Engineer: This site on the RNA 2',3'-cyclic phosphodiesterase from Halanaerobium mixes exposed aromatic rings with lysines and arginine. How does a small helical binder cover the rings while accommodating all that positive charge?

The target sequence is MRLFIAVDINNRSKKFIKKKLKILKSELNADFKWVKKENWHLTLKFIGEASEIDKKNLIETLKNIEFNSKGQYINFDKLGAFPEFKRAKVLYLALNKGENILKTIHKRLETETAKYDFERDNRDYIPHLTLGRAKNKNSSISDKFKSQNFVNIYAKIESITLYQSKLKKEGPEYIKLFSI

The starting 74-residue minibinder is QDDDSDEELETLNKVISAIFDYFESNGLGGLVDLINALANKVDSMSGEERRKVLEAFEAGGAEEAISELIRMLQ

The two are predicted to dock like this:
């Protein structure tokens, strides 16, 4: 089973993002497959292919992790693109306030899951909310969206969840396995 | 929770943003627990509380809205 751990934001925050995204989509000449509102999250750690034992160990890790930021607000202040706007594979909302909250939880998860021999991610962790992914090839996004502040969204941290991801024709389906 | 209209949702977000901006501008951004309590009250309030806070915000901006919210948290 394919697993990942993520921060969830509350439904009011998602509704507001949806409203802003509607305006944004009308201004983009974009060839993206957009992530559904119910699938929006901020990834803390990707696990990948995992056993039932791995799942149990991850749930135990979450039960024992300190989560003091439940109900705190984070701020999305701009659009970002991976790897870059000219060759965007992923379009996302970037954090201003709350980046350190997510980085702290990520670092703790890296340490605690390493005790169960889960692989560490050696890449820099960039907290973000994925909005969409390029369909068949990279999409070029105008640099005007890089310098414009189309977003100033305060979102409320609701939970940390262990998700199972199942790939479907319409896109991924996320199943909540355990939340704190 | 609430069936907020698009206009109400936009206004609530402006109030929350203004709270954070007010505390940051006054060098009080370190009062994290207070700031989040105020923002959470904005997020959870409805009816008469919402009307009072929104009227205060329109009349006197972040300062008046924060004053009203503090009264509600007492």

Analyst: Its first helix lies against target F16, Y73 and Y154, while its second hydrogen-bonds to the backbone of target G71 and Y73. Every structure and outcome here is computed, and none has been checked by experiment.

Engineer: The first trial is D to T at position 2, in the binder's opening loop, where the aspartate grazes target K15.

Analyst: It comes out about level in the prediction, so the starting design remains the reference, the best so far. Threonine makes no lasting contact, and binder D43 now rests against target R12. That glancing touch probably contributes little here.

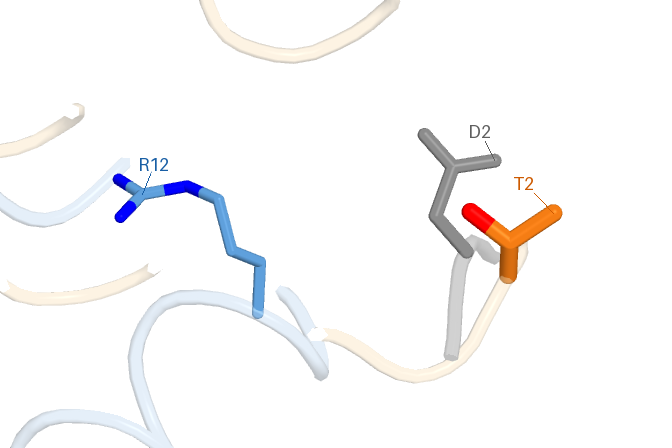
D to T at position 2 near target R12, with the old side chain gray, the new one orange and target residues blue. Throughout, dashed lines are the polar contacts of just the one model drawn; a bond that most other predictions lack is treated as absent in the text.

Engineer: What about D to G at position 43? This second-helix aspartate hydrogen-bonds to target N10 and forms salt bridges with target R12 and K156.

Analyst: Again the prediction is roughly even, and the reference stays. Glycine's backbone bonds to target R12, and binder D2 gains a backbone hydrogen bond to target K15. The salt bridges seem dispensable, or their loss is offset.

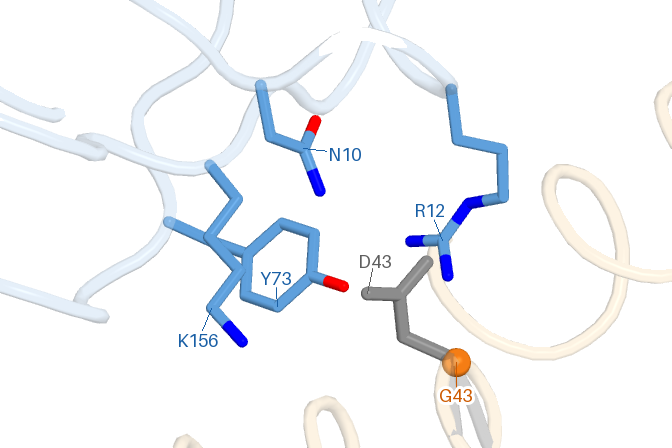
D to G at position 43, with target N10, R12, Y73 and K156.

Engineer: And D to A at position 43, replacing that same charged partner of target N10, R12 and K156?

Analyst: Alanine comes out far ahead in the prediction and becomes the reference. The backbone bonds seen with glycine appear again. In addition, binder L12 settles against target R12, and binder N13 bonds to the backbone of target Y154. A small side chain plausibly lets the binder seat closely, and alanine supports a helix better than glycine.

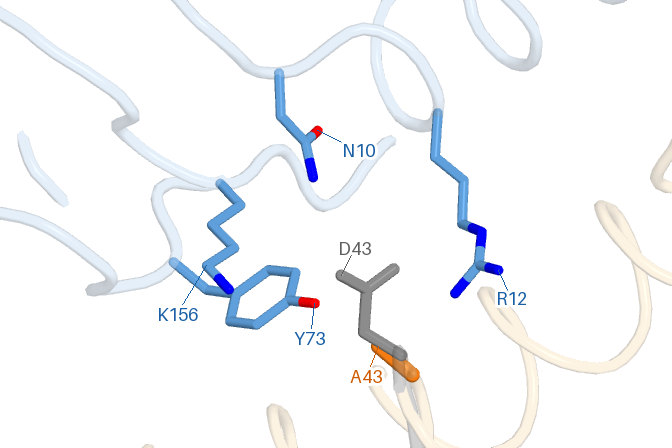
D to A at position 43, with target N10, R12, Y73 and K156.

Engineer: Next is E to K at position 63, in the fourth helix, with no persistent target contact.

Analyst: That falls far behind in the prediction. Lysine also stays off the target, yet binder L12 loses target R12. Added positive charge may be unwelcome near a basic target, but the contacts don't establish a cause.

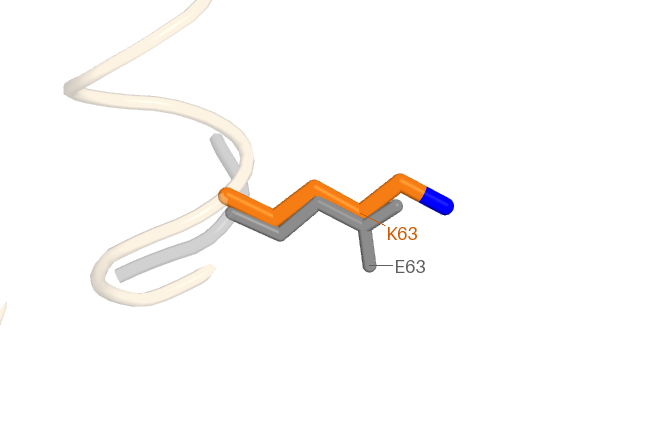
E to K at position 63, with no target residue close enough to draw.

Engineer: How does Q to H at position 1 fare? This loop glutamine has no regular partner on the target.

Analyst: The prediction puts it well behind. Histidine brushes target K15, while binder D2 loses its backbone bond to that lysine and binder L9 and L12 leave target R12. The ring may shift the tip of the chain and disturb its neighbors.

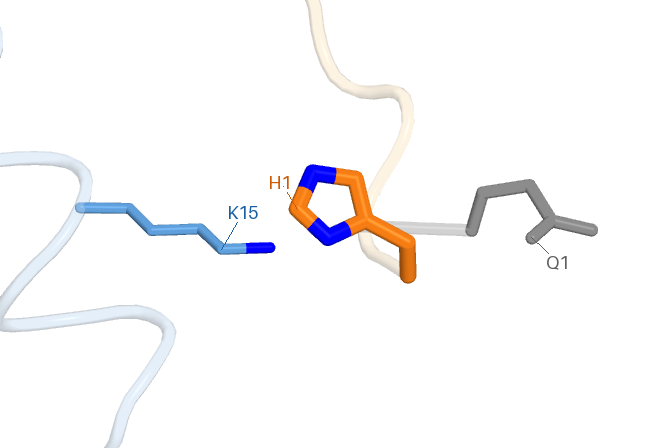
Q to H at position 1 beside target K15, with the old binder laid onto the new pose.

Engineer: Consider F to I at position 20. In the first helix, this ring lies against target Y73, K97 and Y154.

Analyst: It comes out far behind, and the prediction finds no reliable placement for the binder. Shorter, branched isoleucine probably cannot replace a flat ring spanning the tyrosines and the lysine's hydrocarbon stem.

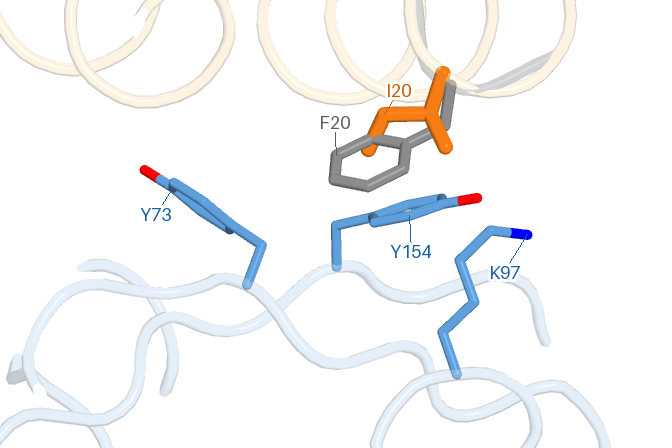
F to I at position 20 with target Y73, K97 and Y154, the variant laid onto the earlier design's pose.

Engineer: Then E to D at position 10? This first-helix glutamate rests on target F16 and pairs with target K19 and K20.

Analyst: Aspartate trails by a wide margin in the prediction, with the binding geometry left uncertain. The charge is unchanged, so reach may matter: glutamate's extra carbon can cover the ring while delivering the carboxylate to the lysines.

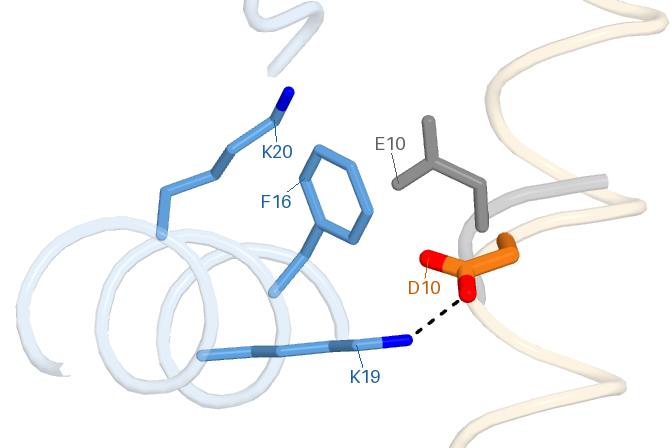
E to D at position 10, with target F16, K19 and K20.

Engineer: Take D to Q at position 4, where the loop aspartate forms a salt bridge with target R12.

Analyst: This lands far behind in the prediction, without a trustworthy docked arrangement. Neutral glutamine cannot form the salt bridge, which may help tether the loop.

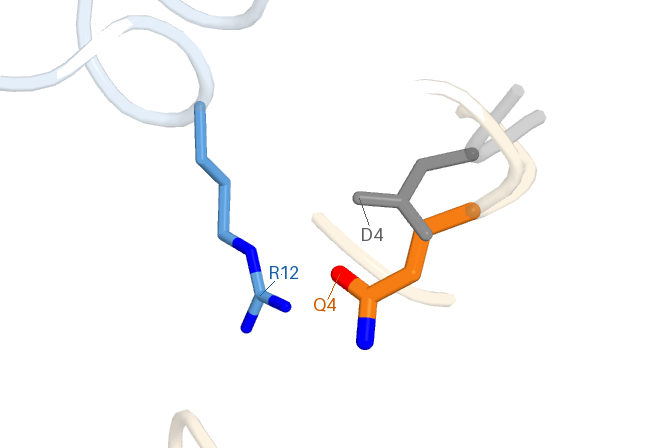
D to Q at position 4, with target R12.

Engineer: What of E to D at position 8, early in the first helix? The glutamate has no stable target contact.

Analyst: The prediction places it far ahead, and it joins A43 in the reference. Aspartate makes no lasting contact either, so the interface doesn't explain the gain. An effect on how the helix begins is only a guess.

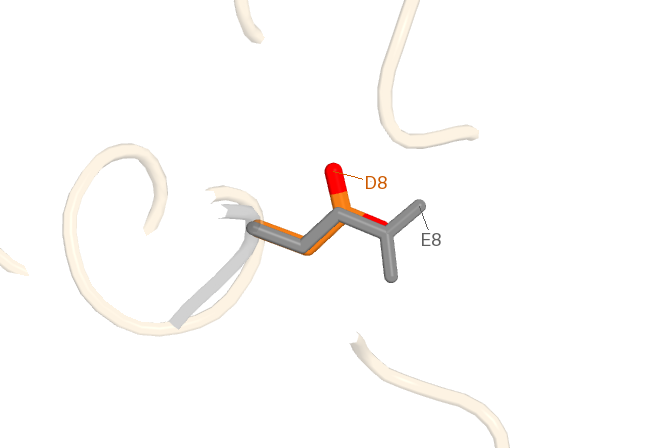
E to D at position 8, with no target residue close enough to draw.

Engineer: Now E to Q at position 24, a first-helix glutamate that forms a salt bridge with target K97.

Analyst: It finishes far behind in the prediction. Glutamine only skims the lysine. Since size is almost unchanged, the missing charge is the likely cause.

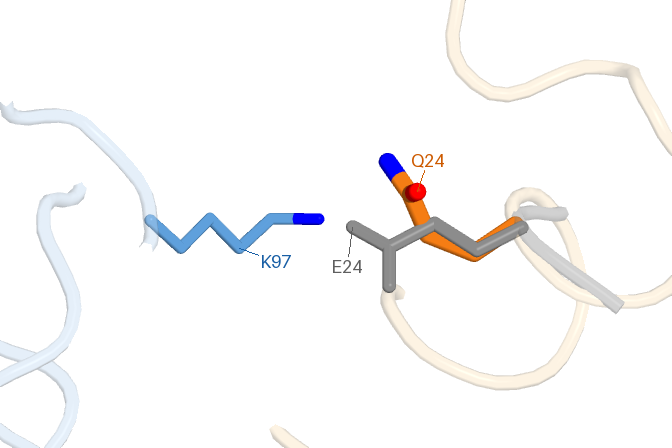
E to Q at position 24, with target K97.

Engineer: How about I to F at position 16, where the first helix presses against target Y73 and Y154?

Analyst: Phenylalanine comes out a long way behind in the prediction, and no convincing complex emerges. A ring might seem to suit tyrosines, but this space may only fit something more compact.

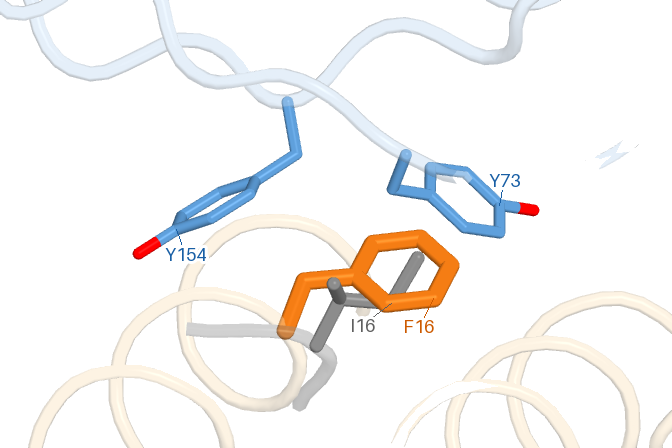
I to F at position 16, with target Y73 and Y154.

Engineer: Next comes N to Y at position 40. This second-helix asparagine hydrogen-bonds to target K156 and the backbone of target G71.

Analyst: In the prediction it drops far behind, with the binder's position unresolved. A small amide can donate and accept hydrogen bonds at close range, a geometry that bulky tyrosine is unlikely to reproduce.

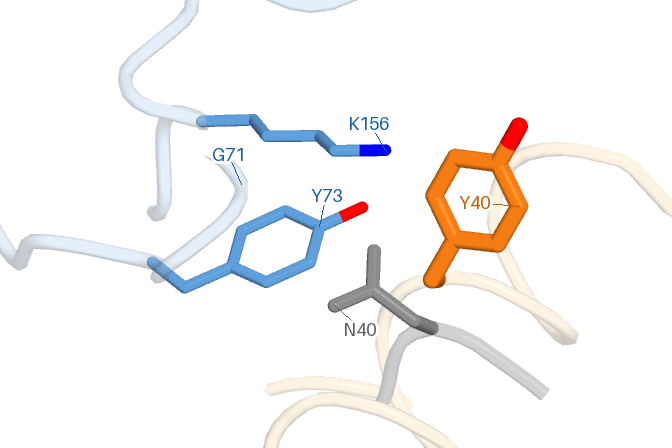
N to Y at position 40, with target G71, Y73 and K156.

Engineer: And L to Y at position 9? This first-helix leucine nestles against target R12, K15 and F16.

Analyst: The prediction has it far behind. Tyrosine touches the same residues, but binder D2 loses its backbone bond and salt bridge to target K15, and binder D4 loses its salt bridge to target R12. The larger ring seems to displace the acidic loop.

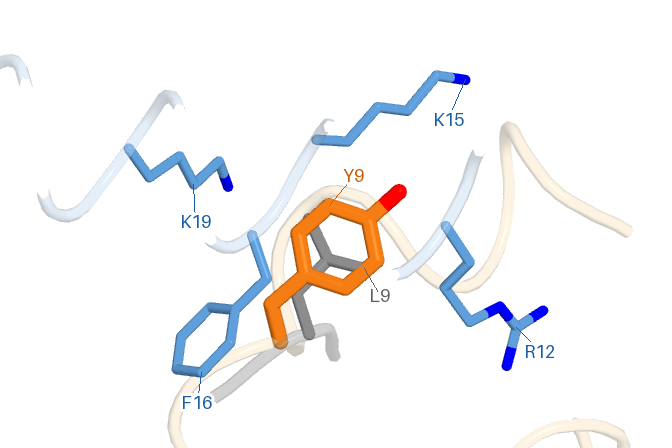
L to Y at position 9, with target R12, K15, F16 and K19.

Engineer: What about L to M at position 9, against those same target residues?

Analyst: Methionine also comes out far behind in the prediction, with no dependable binding mode. It is hydrophobic but longer and more flexible. Taken with tyrosine, this suggests that leucine's compact, branched shape matters.

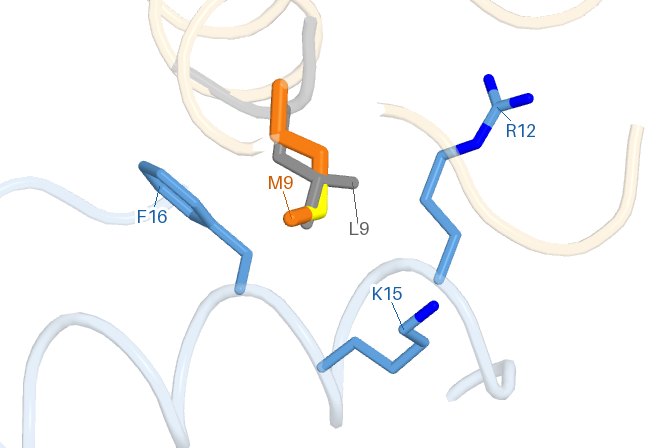
L to M at position 9, with target R12, K15 and F16.

Engineer: Consider E to P at position 10. In the current reference, the glutamate touches target F16 and pairs with target K19.

Analyst: Proline ends up far behind in the prediction, and the docking is uncertain. Like aspartate, it lacks glutamate's reach. It also removes the charge and may distort the helix.

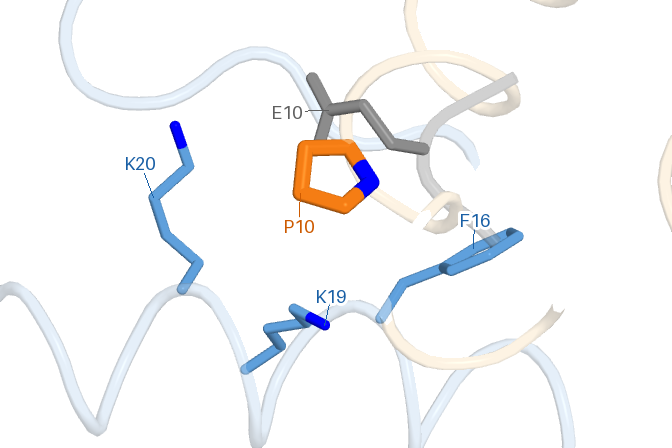
E to P at position 10, with target F16, K19 and K20.

Engineer: Then V to T at position 32, where the second helix lightly touches target Q72?

Analyst: This comes out ahead in the prediction and enters the reference alongside D8 and A43. Threonine touches the glutamine just as lightly. A hydroxyl may suit this polar edge, though no new contact accounts for the gain.

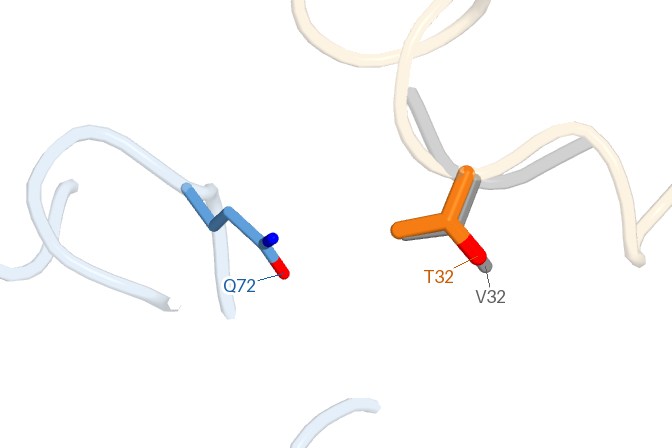
V to T at position 32, with target Q72.

Engineer: What happens with A to W at position 43, whose backbone bonds to target R12?

Analyst: The prediction leaves it far behind. Tryptophan keeps that bond and leans on target R12 and Y73, and binder N40 gains a hydrogen bond to target Y73. However, binder L12, I16 and E24 lose their respective contact with target R12, contact with target Y73 and salt bridge to target K97. The bulk probably wedges the first helix away.

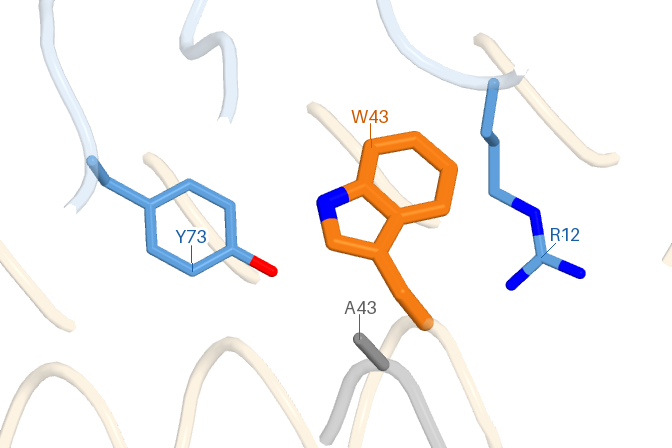
A to W at position 43, with target R12 and Y73.

Engineer: And E to Y at position 24? The glutamate now lies along target K97 as well as pairing with its charge.

Analyst: Tyrosine comes out well behind in the prediction. It preserves the packing but not the salt bridge. As with glutamine, neutral contact appears insufficient.

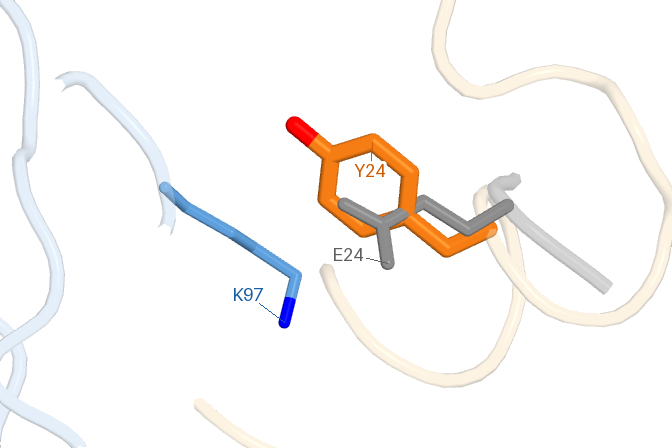
E to Y at position 24, with target K97.

Engineer: Which design is best overall?

Analyst: The one carrying D to A at position 43, E to D at position 8 and V to T at position 32. It comes out far ahead of the start, with a confidently predicted interface.

Its sequence is QDDDSDEDLETLNKVISAIFDYFESNGLGGLTDLINALANKVASMSGEERRKVLEAFEAGGAEEAISELIRMLQ

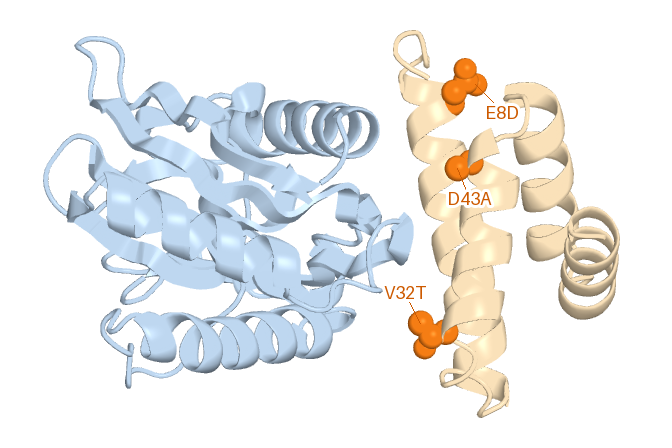
The whole final complex, with the target pale blue, the binder pale orange and side chains that differ from the start as orange spheres.

Engineer: So what does this target want from a binder?

Analyst: The predictions favor closely fitted hydrophobic side chains: binder L9 against target K15 and F16, and binder I16 and F20 against target Y73 and Y154. Around these they favor acids, with binder D4 meeting target R12, binder E10 reaching target K19 and K20, and binder E24 meeting target K97. The second helix does best with a small amide at 40 for target G71 and K156, and alanine at 43 beside target R12. Binder N13, S17 and N36 add hydrogen bonds in the model, though no trial tests them.

Binder D8 and T32 are favored for reasons the contacts leave open, as are the original Q1 and E63. The predictions argue against extra bulk at binder positions 9, 16, 40 and 43, losing the ring at 20, shortening the acid at 10, and neutralizing 4 or 24.